# Nanobody variants against a YueH-like protein

The target is a YueH-like protein from Bacillaceae.

Target sequence: MKIRKTTILNKQEDLYIYENKKDDYFVVAVPVLEWSTYFTYDDPKDELVSRWSESLNEKVGGEEQAIELALKIFGWTREM

Starting nanobody (VHH), numbered sequentially along the chain: QLQLVESGGGLVQAGGSMRLSCAASGFNDDLAMGWHRQAPGKQRELVAKILDDYTVYDDSVKGRFTISRDNTKNTVYLQMNSLKVEDTAVYYCAAYDILSETEEDYWGQGTQVTVSS

Predicted starting complex, target first:
Amino acid sequence: MKIRKTTILNKQEDLYIYENKKDDYFVVAVPVLEWSTYFTYDDPKDELVSRWSESLNEKVGGEEQAIELALKIFGWTREM
Amino acid sequence: QLQLVESGGGLVQAGGSMRLSCAASGFNDDLAMGWHRQAPGKQRELVAKILDDYTVYDDSVKGRFTISRDNTKNTVYLQMNSLKVEDTAVYYCAAYDILSETEEDYWGQGTQVTVSS
């Protein structure tokens, strides 16, 4: 499991990434937002980013911040 | 050496159009890029940002300004139409390293846009 640091609402917060390599899935959690997601390598980038940015929008102060966080999640899970 | 170079600013009459360009060099691919502006006595504010395939605009410029990117030249553009005196500011090109935990932003030197009535 990997922990990443990111700024949410002007405060540095923890983001947790779990990869199950046996069953090829991810779980990502942002505890301060009470937010998590489950996805696999088969999920297209554009569908994930769209879904995540929509669910994050009201939690992170707007569309820009939601899209940025969604892109961070995608990019960091592809670095693993 | 990371470098952002703006061009295209100047004097324009209200109702006119102008296109700003920003050439990026020394950056890895896939950085987010955008434009900010700072009017005299005001804080620097977001104008437009391009995040992968997504664009975000400040409400004051929606429908008048268009951000675009030419990845073959590592260049971002701001097409500004229906310009108003209130758009007068120094415009800064920015690049954002959204995958870095340091969350460092990179800035150009700025280009003056003056809209006369």
């Amino acid at each position: 499991m990997k922990i990443r640091k990111t700024t949410i609402l002007n405060k540095q917060e923890d983001l947790y990434i779990y990869e199950n390599k046996k069953d090829d899935y991810f779980v990502v959690a942002v505890p301060v937002l009470e937010w998590s997601t489950y996805f696999t390598y088969d999920d297209p980038k554009d569908e994930l980013v769209s879904r995540w940015s929509e669910s994050l929008n009201e939690k992170v102060g707007g569309e820009e911040q939601a899209i940025e966080l969604a892109l961070k999640i995608f990019g960091w899970t592809r670095e693993m | 050496q990371l470098q952002l170079v703006e061009s295209g600013g100047g004097l324009v009459q209200a109702g006119g159009s102008m296109r700003l360009s920003c050439a990026a060099s020394g950056f890895n691919d896939d950085l987010a890029m955008g434009w900010h502006r700072q009017a005299p006595g005001k804080q620097r504010e977001l104008v437009a940002k391009i995040l992968d395939d997504y664009t975000v605009y400040d409400d004051s410029v929606k429908g008048r300004f268009t951000i675009s990117r030419d990845n073959t030249k590592n260049t971002v553009y701001l097409q500004m139409n229906s310009l108003k005196v209130e758009d007068t500011a120094v415009y800064y090109c920015a690049a954002y390293d959204i995958l870095s935990e340091t969350e460092e932003d990179y800035w150009g030197q700025g280009t003056q846009v003056t809209v006369s009535s």

All structures and binding effects described here come from computation rather than measurement.

(1) The replacement p.Leu51Arg, in CDR2, is predicted to impair binding relative to the starting design, which remains the reference. Binder Leu51 rests against target Ile67 and Glu68. The mutant cannot be placed reliably on the target, so its contacts are unknown, but a long, charged side chain may be a poor partner for the nonpolar Ile67.

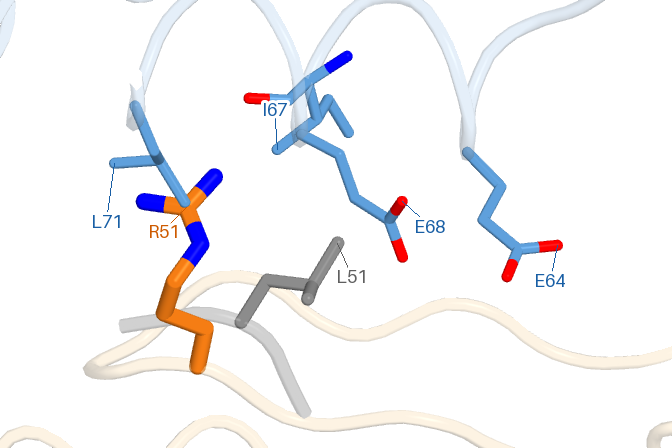
The p.Leu51Arg mutant is laid onto the reference pose beside target Glu64, Ile67, Glu68 and Leu71, with the old side chain gray, the new one orange and target residues blue. Only one of the repeated predictions is pictured each time, with dashes for its possible hydrogen bonds; some don't hold up in repeat predictions, and the text doesn't count them.

(2) With p.Met33Val, in CDR1, predicted affinity increases, and this mutant becomes the reference. Neither side chain touches the target steadily. Elsewhere, binder Tyr96 gains packing and a hydrogen bond with target Glu68, binder Leu99 takes over from Ile98 against target Lys72, and binder Glu103 loses hydrogen bonds to target Thr6 and the Thr7 backbone. The smaller valine may act indirectly, by letting CDR3 settle differently.

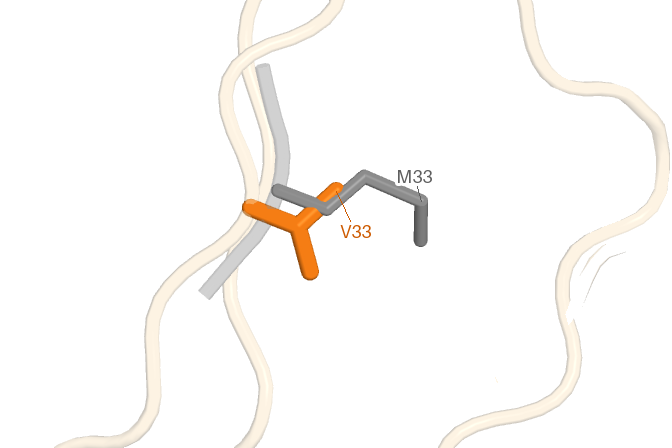
The p.Met33Val replacement is shown, with no target residue near enough to draw.

(3) The CDR1 replacement p.Asn28Ser is predicted to be harmless but brings no gain, and it is not retained. Neither asparagine nor serine makes a lasting contact with the target, consistent with a polar position outside the interface.

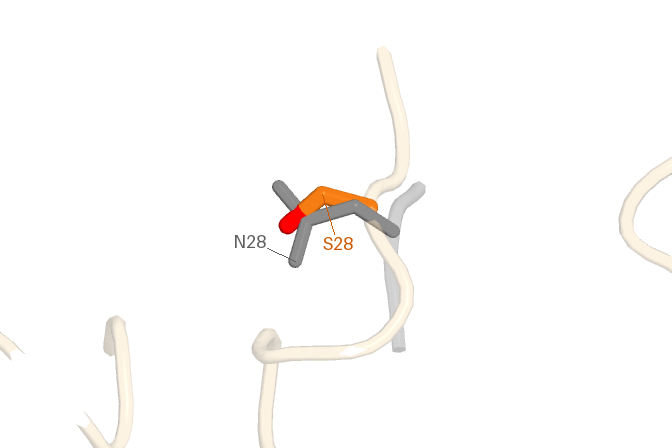
The site of p.Asn28Ser has no target residue within drawing distance.

(4) Introducing p.Val56Lys into CDR2 is predicted to be harmful, so valine stays. Binder Val56 lies against target Glu63 and Glu64, whereas lysine touches only Glu64 and forms a salt bridge with it. Binder Tyr54 trades target Val49 for Glu64, and binder Ile98 reaches target Glu68, but the links from binder Leu99 and Glu101 to target Trp76 and Arg4 lose their hydrogen bond and salt bridge, respectively. The new charge pair apparently fails to repay this rearrangement.

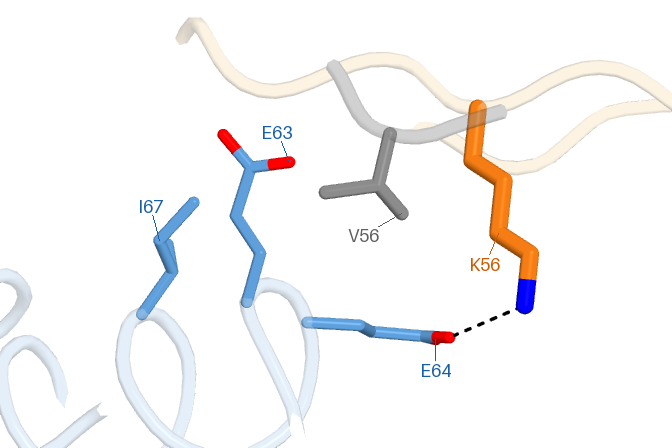
The p.Val56Lys replacement appears with target Glu63, Glu64 and Ile67.

(5) In CDR3, p.Thr102Val is predicted to improve binding and joins Val33 in the reference. It exchanges a hydroxyl for a methyl group while preserving the branched shape. Neither residue engages the target consistently, so the contacts do not explain the gain.

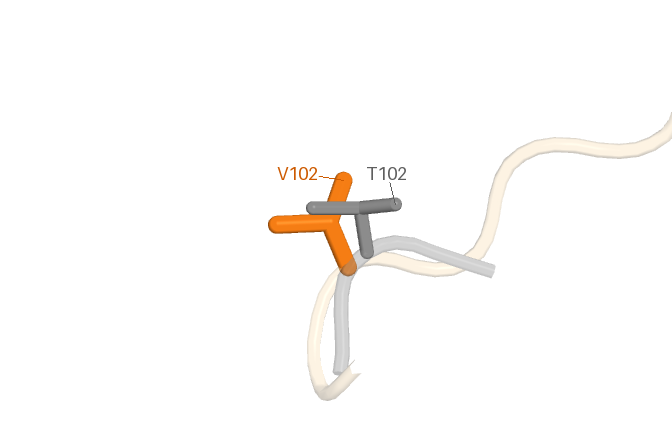
The p.Thr102Val replacement is drawn without target residues, as none lies close enough.

(6) Predicted affinity decreases with p.Leu99Met, in CDR3, and the reference is unchanged. Like binder Leu99, methionine sits against target Lys72, Gly75 and Trp76, but the backbone hydrogen bond to Trp76 disappears. Although binder Ile98 gains contact with Lys72, binder Glu101 loses its hold on target Arg4 and the Lys5 backbone. Branched leucine may seat this loop better than the more flexible methionine.

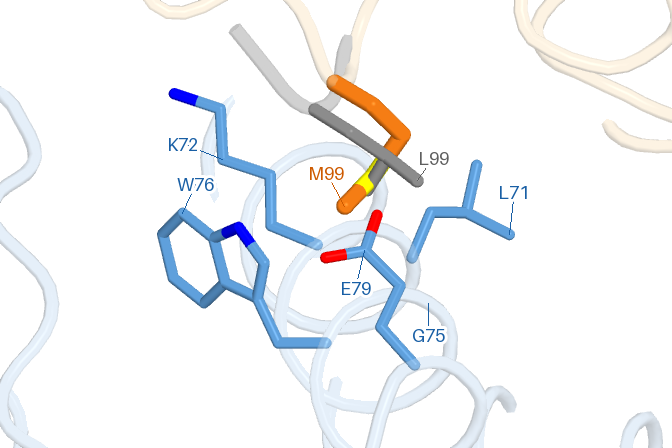
Target Leu71, Lys72, Gly75, Trp76 and Glu79 are shown around p.Leu99Met.

(7) The CDR2 replacement p.Asp52His is predicted to impair binding and is set aside. Binder Asp52 forms a salt bridge with target Lys45 and touches target Leu71. Histidine keeps both partners, with a hydrogen bond in place of the salt bridge. New contacts elsewhere, including a salt bridge from binder Lys49 to target Glu68, do not compensate. The ring may be too bulky for this site.

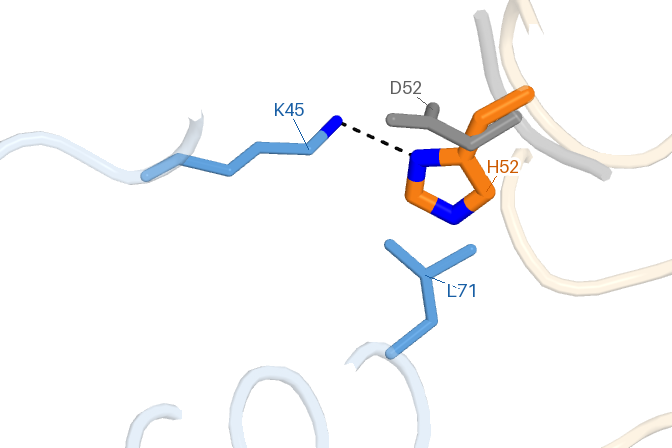
The p.Asp52His replacement is shown beside target Lys45 and Leu71.

(8) For p.Tyr54Leu, also in CDR2, the predicted effect is harmful, and the reference keeps tyrosine. Binder Tyr54 spans a hydrophobic patch formed by target Val49, Ile67 and Leu71, of which leucine reaches only Ile67. Binder Ile98 gains contact with target Lys72, but the reduced coverage of the patch probably matters more.

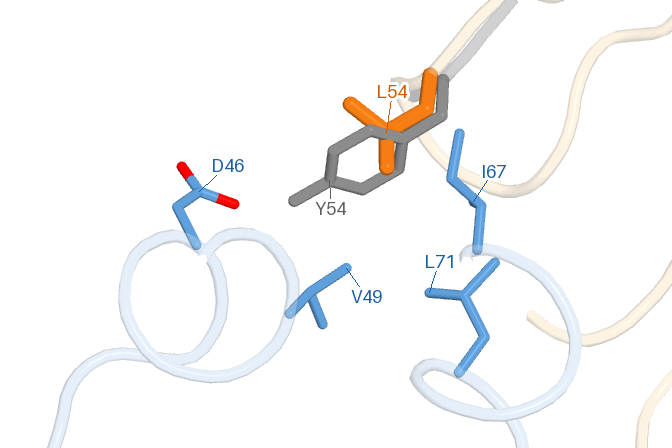
Target Asp46, Val49, Ile67 and Leu71 accompany p.Tyr54Leu.

(9) With p.Leu99Trp, in CDR3, predicted affinity decreases sharply, and leucine is kept. Tryptophan still meets target Lys72 and Gly75 and adds Leu71, but gives up both packing and the backbone hydrogen bond with target Trp76. Binder Glu101 also loses its links to target Arg4 and the Lys5 backbone. The indole seems too large to lie against the helix at Gly75 without displacing the loop.

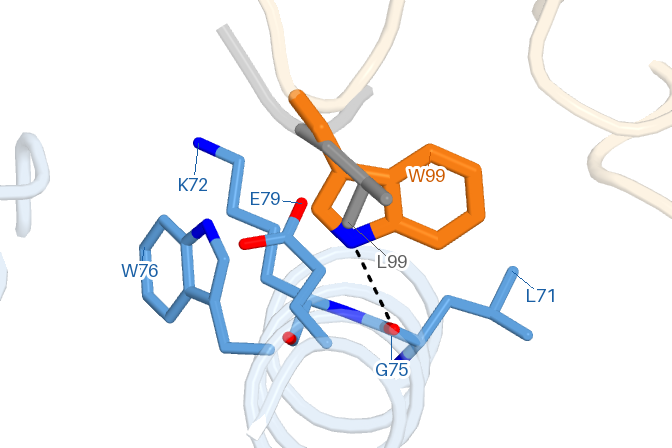
The p.Leu99Trp replacement appears with target Leu71, Lys72, Gly75, Trp76 and Glu79.

(10) The CDR2 replacement p.Asp52Ser is predicted to be harmless, leaving affinity about the same, and the reference retains aspartate. Serine hydrogen-bonds to target Lys45 and preserves the contact with target Leu71. Histidine also exchanges the salt bridge for a hydrogen bond yet fares worse, which suggests that compact size matters more here than negative charge.

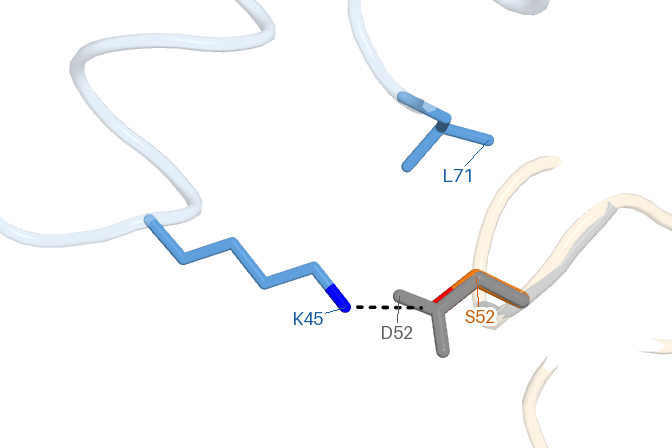
Target Lys45 and Leu71 are drawn next to p.Asp52Ser.

(11) The charge reversal p.Glu103Arg, in CDR3, is predicted to be helpful and enters the reference alongside Val33 and Val102. The glutamate's hydrogen bond to target Thr7 is lost, and arginine only grazes target Glu68. These contacts hardly account for the gain, although a positive charge may better complement the acidic stretch of target Glu63, Glu64 and Glu68.

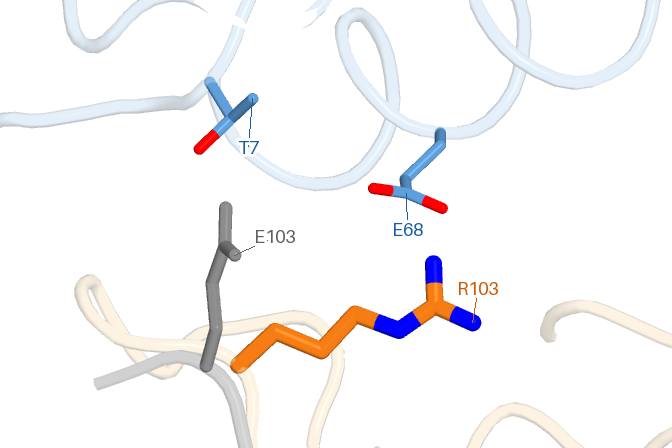
The p.Glu103Arg replacement is shown with target Thr7 and Glu68.

(12) Placing p.Ile98Trp in CDR3 is predicted to impair binding severely, so isoleucine remains. Binder Ile98 leans on target Leu71. Tryptophan keeps that contact and adds target Lys72, while binder Tyr54 gains a hydrogen bond to target Asp46. No lost contact explains the result; the large ring may be accommodated only with strain.

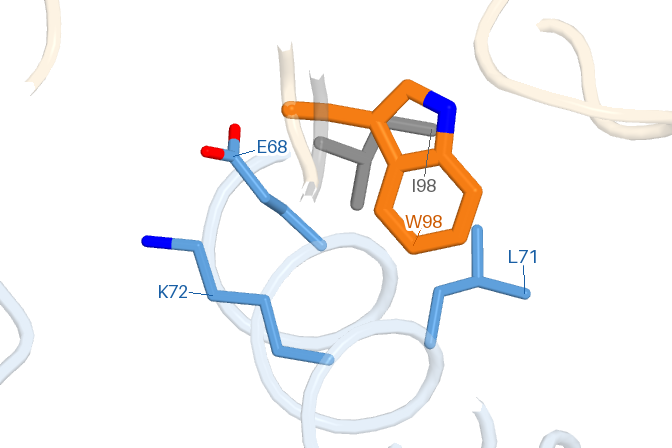
Target Glu68, Leu71 and Lys72 are shown around p.Ile98Trp.

(13) The CDR3 replacement p.Tyr96Lys is predicted to be very harmful and is not carried forward. Binder Tyr96 both lies against target Glu68 and hydrogen-bonds to it. Lysine forms a salt bridge there instead, but brings its charge close to target Lys72. Binder Leu99 also loses packing with target Trp76, and binder Glu101 shifts from target Arg4 to Thr6 and Lys72. Repulsion and the loss of the aromatic surface plausibly outweigh the new charge pairs.

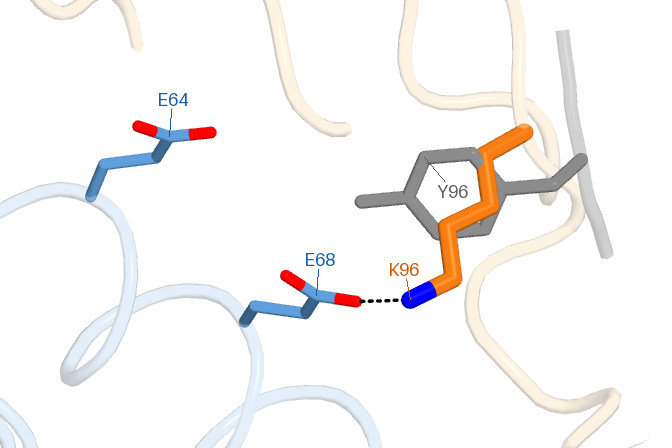
The p.Tyr96Lys replacement appears beside target Glu64 and Glu68.

(14) Predicted affinity decreases with p.Asp52Trp, in CDR2, and the reference stands. Tryptophan touches target Leu71 but leaves target Lys45 to binder Asp53, which then sits near the like-charged target Asp46. Binder Leu46 gains contact with target Glu64, while binder Leu51, Ile98 and Glu101 part from target Ile67, Leu71 and Trp76, respectively. Together with the histidine and serine mutants, this points to a need for a small polar residue.

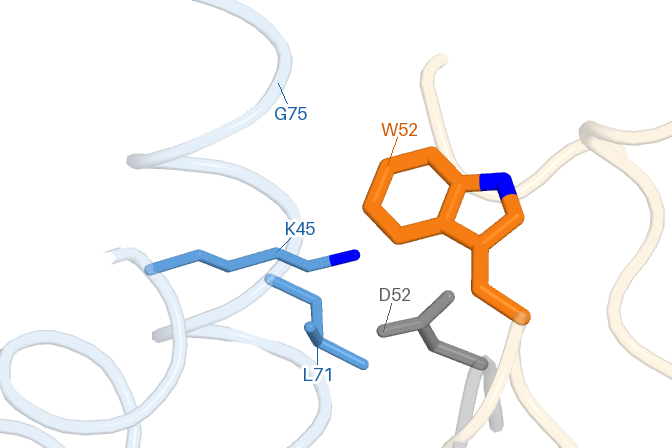
Target Lys45, Leu71 and Gly75 accompany p.Asp52Trp.

(15) With p.Asp97Leu, in CDR3, predicted affinity is essentially unchanged, and the replacement is not adopted. Neither residue has a stable target partner, which may explain why such different chemistry is tolerated. Binder Leu51 loses contact with target Ile67 at no evident cost.

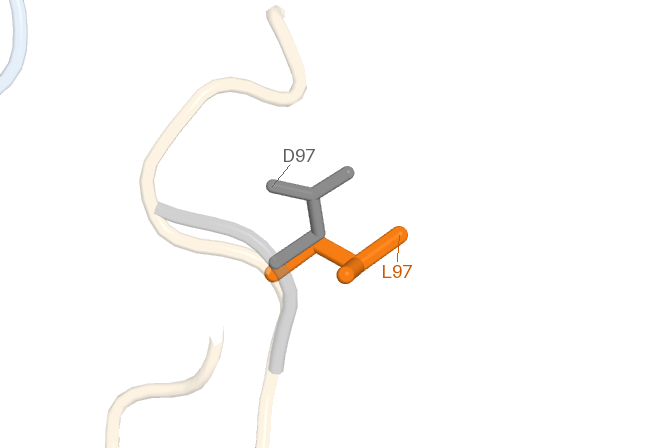
The p.Asp97Leu replacement is shown, with the target too distant to be drawn.

(16) The CDR2 replacement p.Lys49Tyr is predicted to impair binding greatly, and lysine is retained. Binder Lys49 lies along target Glu64 and forms a salt bridge with it, whereas tyrosine merely brushes Glu64 and Glu68. Binder Leu51, Val56 and Glu101 also lose packing, despite new contacts made by binder Asp29 and Ile98. A positive charge facing this acidic surface probably helps anchor CDR2.

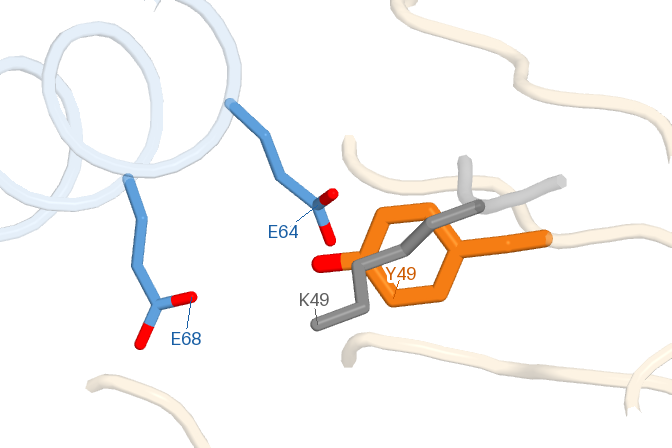
Target Glu64 and Glu68 are drawn next to p.Lys49Tyr.

(17) In CDR3, p.Leu99Gln is predicted to be harmful, so the reference keeps leucine. Glutamine preserves the contact with target Gly75 and the backbone hydrogen bond to target Trp76, and adds hydrogen bonds to the backbone of target Leu71 and Trp76. Binder Tyr54 also bonds to target Asp46. Packing against Trp76 is lost, however, which suggests that polar bonds cannot substitute for the nonpolar fit of leucine.

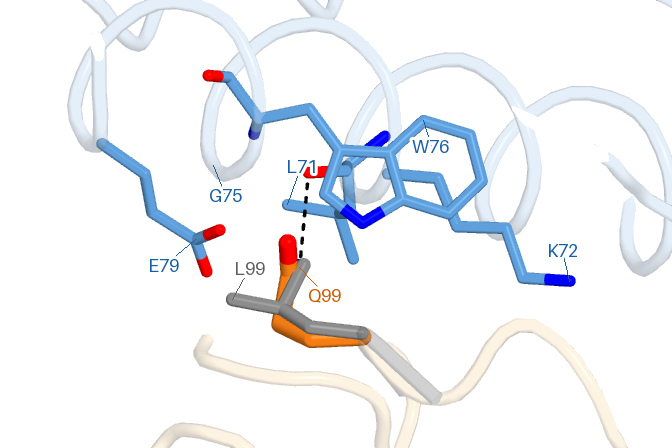
The p.Leu99Gln replacement is shown among target Leu71, Lys72, Gly75, Trp76 and Glu79.

The best design overall is p.Met33Val + p.Thr102Val + p.Glu103Arg, which is predicted to bind far better than the starting nanobody.

Final sequence: QLQLVESGGGLVQAGGSMRLSCAASGFNDDLAVGWHRQAPGKQRELVAKILDDYTVYDDSVKGRFTISRDNTKNTVYLQMNSLKVEDTAVYYCAAYDILSEVREDYWGQGTQVTVSS

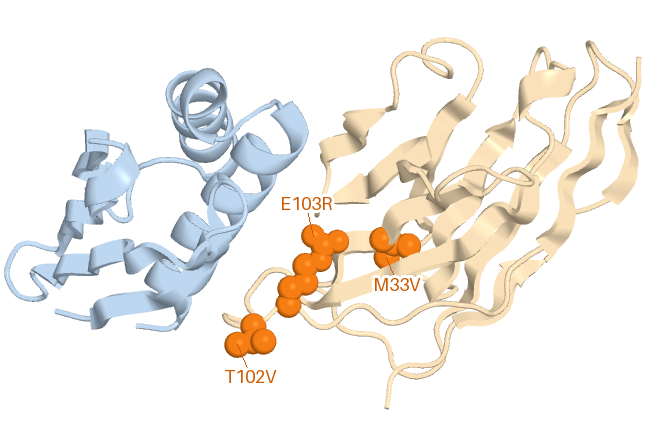
The whole final complex is shown with the target pale blue, the binder pale orange and the side chains that differ from the start as orange spheres.

The predictions favor a binder that covers the target's helical surface with CDR2 and CDR3. In the confidently modelled final interface, CDR2 supplies a positive Lys49 for target Glu64, a nonpolar Leu51 for target Ile67 and Glu68, and a compact Val56 against target Glu63 and Glu64. Binder position 52 suits a small polar partner for target Lys45, either aspartate or serine, and position 54 suits a broad aromatic ring over target Val49, Ile67 and Leu71. In CDR3, Tyr96 offers its ring and a hydrogen bond to target Glu68, while the branched aliphatic Ile98 and Leu99 cover target Leu71, Gly75 and Trp76. Binder Glu101, which is never varied, pairs with target Arg4.

The predictions disfavor bulky rings at binder positions 52, 98 and 99, methionine or glutamine at 99, new positive charges at 51, 56 and 96, and the loss of Lys49 or Tyr54. An added salt bridge or hydrogen bond is no assurance of higher predicted affinity. The favored design keeps the main contact residues intact and takes its gains from Val33, Val102 and Arg103, which have little or no direct contact with the target.